The binder covered a mostly helical surface near the C-terminus of an SDR family NAD(P)-dependent oxidoreductase from a Clostridiales bacterium, including a short loop between two helices.

Target sequence: MANRVVWVTGASSGLGKATAEALSKAGWQVIGGARSFQGEQNANENGMICLPLDVTSQESVDVFVEEAISQSGVPEALVCAAGVLTLGPAAQYTDEEMLAVLDVSLMGALRMVRGTLPLMIQNGGGKVVGFSSINGLLPTPYQGAYVAAKHALEGYCECLRMENRDKGIEVMLVEPGDHQGGSDKYRTRAKNTSAAYRDSLQRVCAVIARDEGQGSNPVRLGQKVARTLGKKRLPMRLRVASFSQRAAVILHDILPNRLFLYLLSKYYKV

Starting minibinder, 70 residues long: PTQLEIEIMQLRRGLTAIRRFIRTRQDMLRRGIDKPPAQLRGDIALYKDLYRKVYRRWMAAKAELRRRNQ

The binder's first helix ran from target Pro256, in the loop, past Leu251 to Phe243. Its second helix reached from target Ser244 across to Leu259 and Leu263. Throughout, residues numbered above 200 belong to the target. Every structure was computed, and every binding outcome was inferred from those models rather than measured. Each step made one mutation in the parent, meaning the best design up to that point.

## Step 1: Tyr47Trp

With Tyr47Trp, the predicted interaction was weakened. On the binder's second helix, Tyr47 had rested against target Phe243, Ser244 and Ala247 and hydrogen-bonded to the Ser244 backbone. The variant could not be placed reliably on the target. Tryptophan's larger ring and missing hydroxyl were both plausible causes, and Tyr47 stayed.

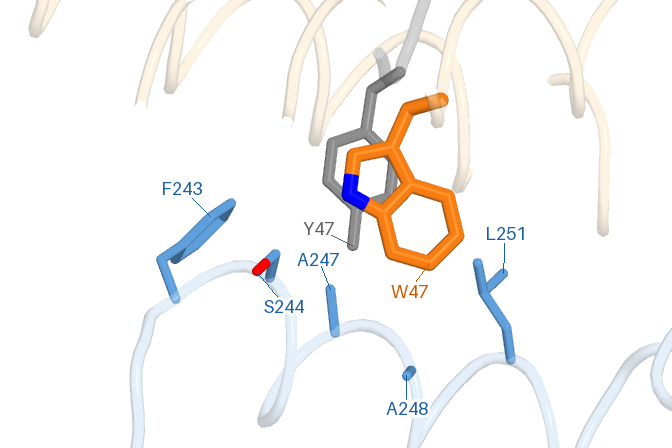
Tyr47Trp beside target Phe243, Ser244 and Ala247, with the old side chain in gray, the new one in orange and target residues in blue. Dashes in these pictures mark polar contacts in a single prediction; the discussion ignores those that don't recur across predictions.

## Step 2: Leu11Met

For Leu11Met, the computed change in binding was an increase. Leu11, on the first helix, had contacted target Pro256, and methionine kept that contact while also reaching Leu259. Its longer, flexible chain probably bridged the two nonpolar residues more easily. This variant became the parent.

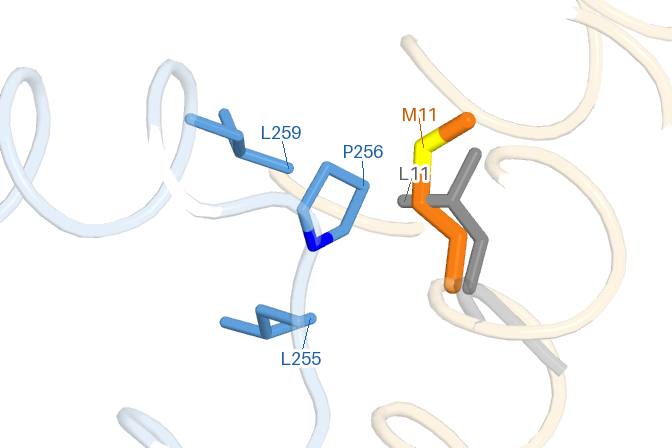
Leu11Met with target Leu255, Pro256 and Leu259.

## Step 3: Asp43Phe

Swapping in Asp43Phe left a weaker predicted binder. Asp43, on the second helix, had formed a hydrogen bond with target Ser244, whereas the variant yielded no trustworthy binding arrangement. A bulky nonpolar ring may have been a poor neighbor for the small polar serine. The parent was retained.

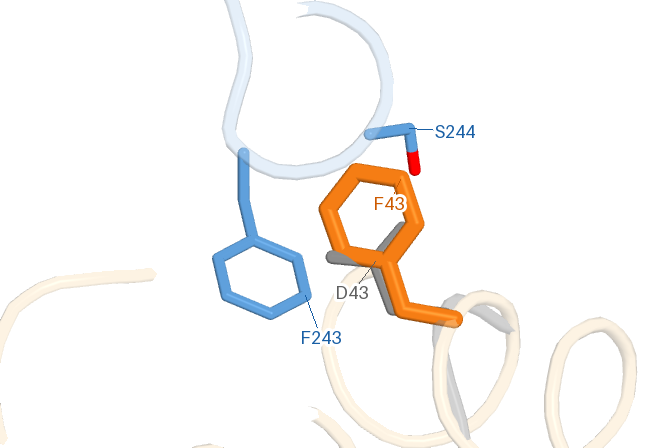
Asp43Phe overlaid on the parent's pose, near target Phe243 and Ser244.

## Step 4: Ala17Asp

Ala17Asp fell far below the parent in predicted binding and was dropped. Ala17, on the first helix, had only grazed target Leu251 and Ile254, and no dependable complex emerged with aspartate. Burying a charge among such side chains would strip it of water without supplying a partner, which likely explained the loss.

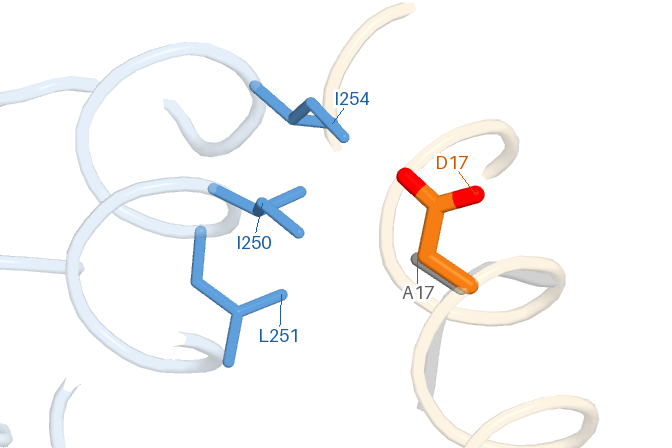
Ala17Asp overlaid on the parent's pose, near target Ile250, Leu251 and Ile254.

## Step 5: Arg25Leu

Arg25Leu was worth a look because it greatly improved predicted binding. Both side chains lay against target Phe243, but with leucine the binder's Thr24 and Met28 joined in, and its Gln39 reached target Arg210. Binder Glu7 left Pro256, and Tyr47 gave up its packing against Phe243 and Ser244.

Replacing a long charged residue with a compact hydrophobic one apparently let this end of the first helix close around the target's aromatic ring. The new parent carried Met11 and Leu25.

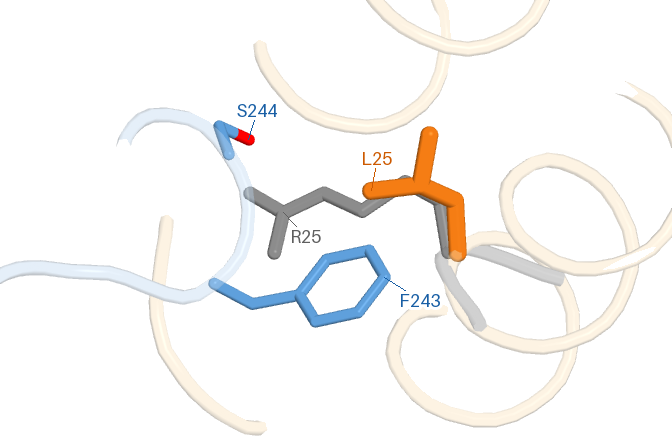
Arg25Leu near target Phe243 and Ser244, with the old binder overlaid on the new pose.

## Step 6: Arg13Phe

Introducing Arg13Phe left predicted binding about the same. Arginine and phenylalanine each just brushed target Ile254 from the first helix, so the ring seemingly found little extra surface to cover. Arg13 was kept.

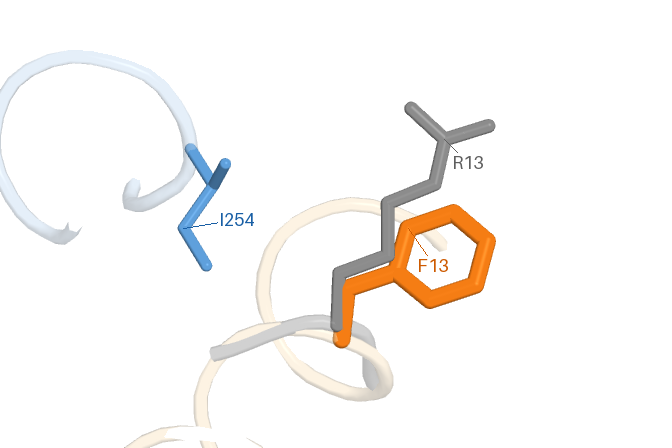
Arg13Phe beside target Ile254.

## Step 7: Leu25Ala

Owing to Leu25Ala, the modelled interaction was undermined. Alanine scarcely reached target Phe243, against which leucine had nestled. Binder Glu7 and Tyr47 regained contact with Pro256 and Phe243, respectively, and Tyr47 added a hydrogen bond to Ser244. However, binder Gln39 lost Arg210 and Gln214, and Leu46 lost Leu263.

Together with step 5, this suggested that position 25 needed nonpolar bulk as well as the absence of a charge. Leu25 remained.

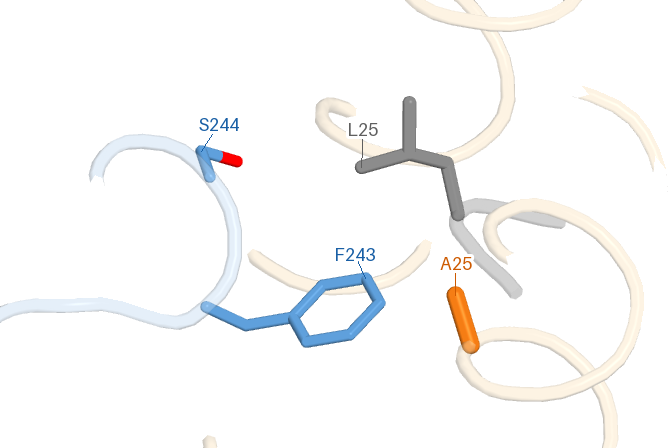
Leu25Ala with target Phe243 and Ser244.

## Step 8: Gly14Trp

For Gly14Trp, the predicted change in binding was a large decrease. Gly14, on the first helix, had lightly touched target Leu251, Ile254 and Leu255. Tryptophan hydrogen-bonded to the Ile254 backbone and leaned on Leu255 and Pro256, while binder Asp34 gained Ser242 and Leu50 gained Leu259.

In exchange, binder Gln10 lost Pro256, and Met11 lost both Pro256 and Leu259. The large ring probably wedged this part of the helix away from the target's loop, a cost its new contacts did not repay. Glycine stayed.

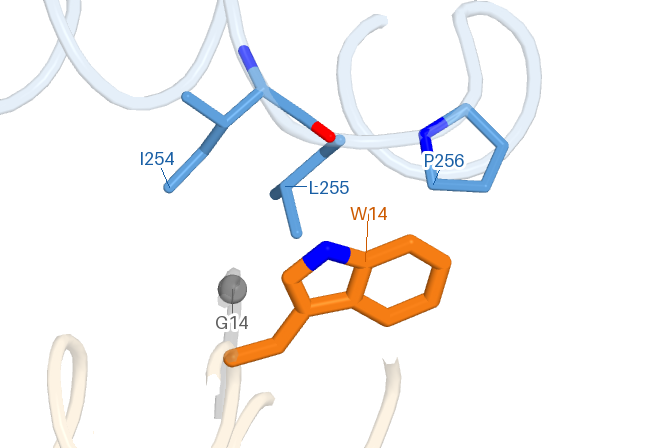
Gly14Trp with target Ile254, Leu255 and Pro256.

## Step 9: Lys53Thr

Swapping in Lys53Thr gave a stronger predicted binder. Lys53, on the second helix, had lain along target Leu259 and Tyr262, whereas threonine met Leu263. Binder Glu7 picked up Pro256, and Gln10 picked up Leu255. Binder Asp43 traded its hydrogen bond with Ser244 for simple packing, and Gln39 lost its Arg210 contact and its hydrogen bond to Gln214.

A short, uncharged side chain may have settled better against this leucine-rich surface, although the many shifts left the cause uncertain. Thr53 joined Met11 and Leu25 in the parent.

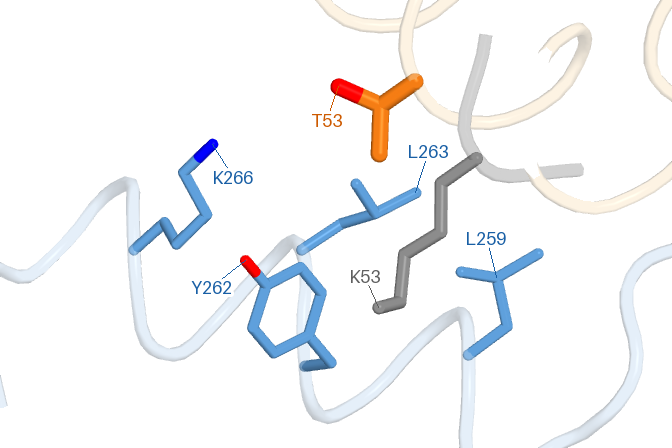
Lys53Thr with target Leu259, Tyr262, Leu263 and Lys266.

## Step 10: Phe21Asp

Phe21Asp underperformed the parent by a wide margin in the predictions. From the first helix, Phe21 had sat among target Phe243, Ala247, Ile250 and Leu251. With aspartate, the binder's placement became uncertain, presumably because a charge had replaced the ring covering this hydrophobic patch. The mutation was discarded.

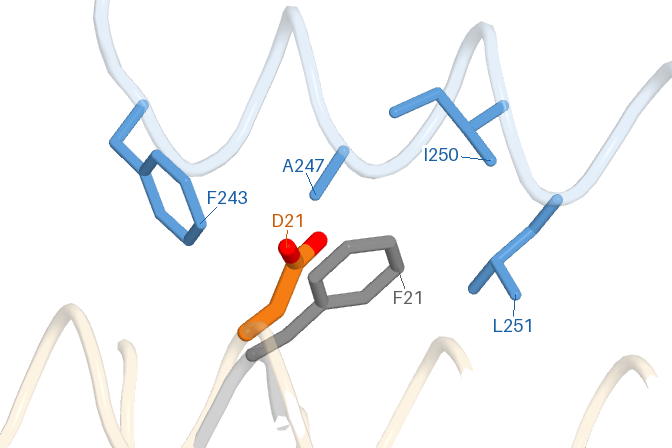
Phe21Asp overlaid on the parent's pose, with target Phe243, Ala247, Ile250 and Leu251.

## Step 11: Arg13Gln

Arg13Gln was worth a look because it hardly moved predicted binding. Glutamine, like arginine, made only glancing contact with target Ile254, suggesting that the positive charge contributed little. The parent was unchanged.

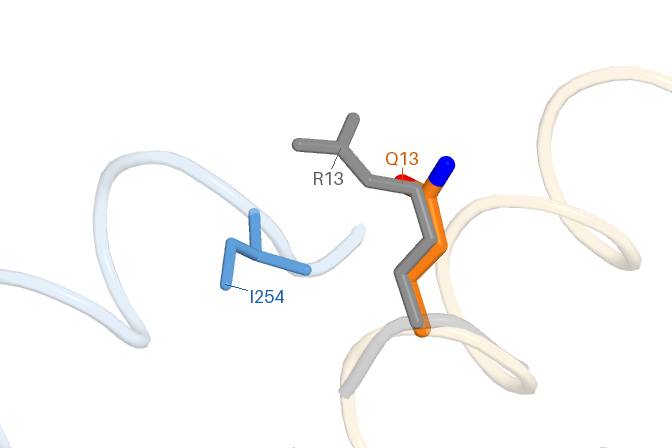
Arg13Gln beside target Ile254.

## Step 12: Arg57Trp

Introducing Arg57Trp left computed binding essentially intact. On the second helix, both residues contacted target Leu259 and Tyr262, and in the variant binder Thr53 also reached Tyr262. The nonpolar stem of arginine may already have supplied what packing was useful here. Arg57 was retained.

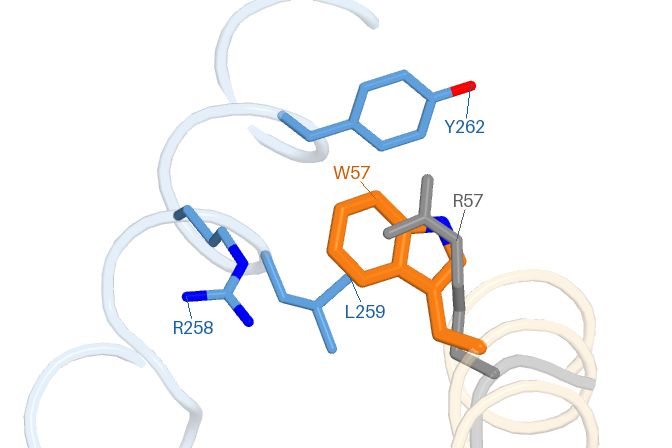
Arg57Trp with target Arg258, Leu259 and Tyr262.

## Step 13: Phe21Tyr

With Phe21Tyr, the predicted interaction was weakened. Tyrosine preserved the contacts with target Phe243, Ala247 and Leu251 but lost Ile250. Its added hydroxyl was probably awkward in these nonpolar surroundings and may have shifted the ring. Phe21 stayed.

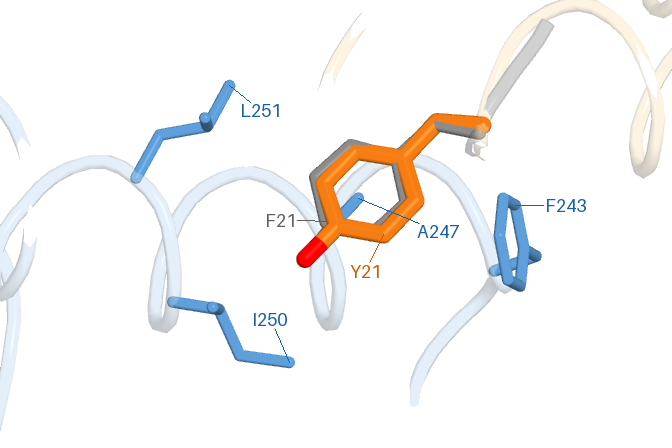
Phe21Tyr with target Phe243, Ala247, Ile250 and Leu251.

## Step 14: Phe21Trp

For Phe21Trp, the computed change in binding was a steep decrease. Tryptophan touched the same target residues as phenylalanine, and binder Tyr47 gained a hydrogen bond to Ser244. Yet binder Met28, Gln39 and Asp43 came away from Phe243, Gln214 and Ser244, respectively. The larger ring seemed to fit only at the expense of packing elsewhere, and it was not carried forward.

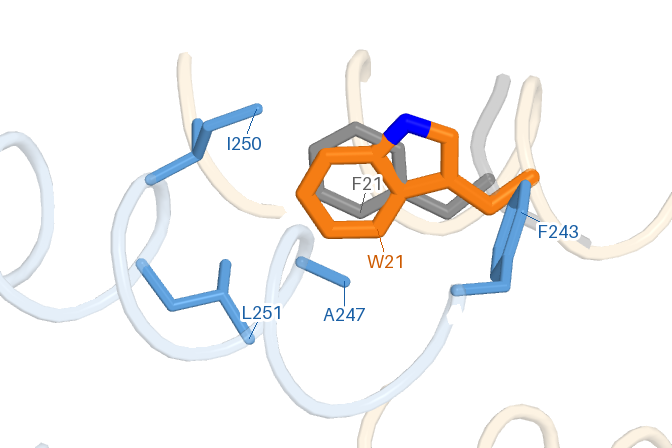
Phe21Trp with target Phe243, Ala247, Ile250 and Leu251.

## Step 15: Arg13Val

Swapping in Arg13Val gave a binder predicted to be about as good as the parent. Valine made fuller contact with target Ile254 than arginine had, but that contact was perhaps too peripheral to matter. Arg13 again remained.

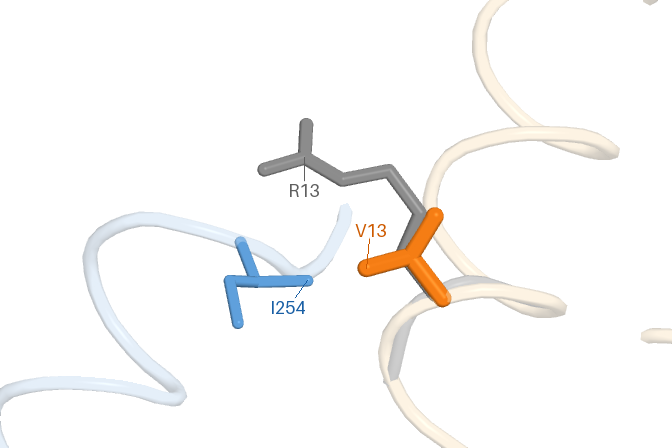
Arg13Val beside target Ile254.

## Step 16: Arg57Ile

Arg57Ile roughly matched the parent in predicted binding. Where arginine had rested on target Leu259 and Tyr262, isoleucine merely skimmed Leu259, and binder Val54 lost Leu255. The contacts did not explain why these losses cost so little. The parent was kept.

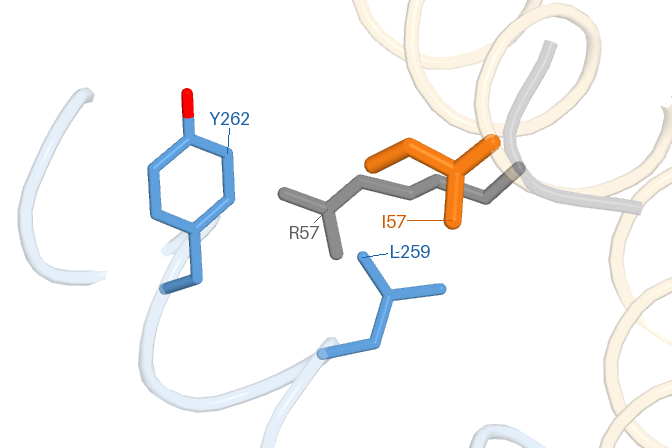
Arg57Ile with target Leu259 and Tyr262.

## The resulting design

The best design in the series combined Leu11Met, Arg25Leu and Lys53Thr. It ranked far above the start in predicted binding, and its interface was modelled with confidence.

Final sequence: PTQLEIEIMQMRRGLTAIRRFIRTLQDMLRRGIDKPPAQLRGDIALYKDLYRTVYRRWMAAKAELRRRNQ

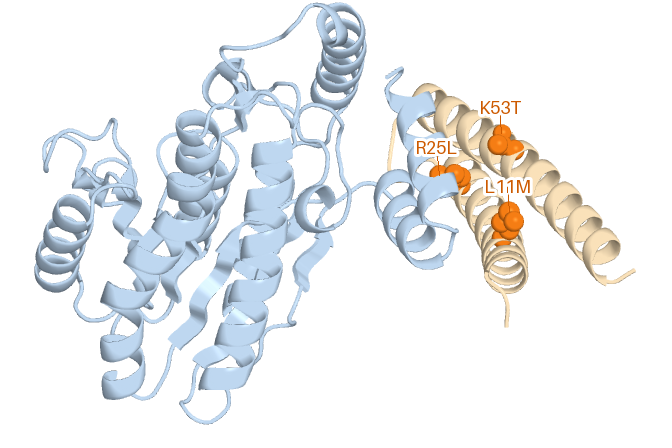
The whole final complex, with the target in pale blue, the binder in pale orange and the side chains of binder Met11, Leu25 and Thr53 as orange spheres.

## What this target wanted

The predictions favored nonpolar side chains of well-matched size along the binder's first helix. Phenylalanine at position 21 suited the patch formed by target Phe243, Ala247, Ile250 and Leu251. Leucine at 25 covered Phe243, and methionine at 11 spanned Pro256 and Leu259. On the second helix, the models preferred Tyr47, hydrogen-bonded to the target backbone, Asp43 beside Ser244, and a compact Thr53 against Leu263. Positions 13 and 57 tolerated every replacement tried, without clear benefit.

The predictions disfavored aspartate at positions 17 and 21, which faced hydrophobic surface, and either arginine or alanine at 25. They also disfavored added bulk where the fit already appeared close: tryptophan at 14, 21 or 47, phenylalanine at 43, and even the extra hydroxyl of tyrosine at 21.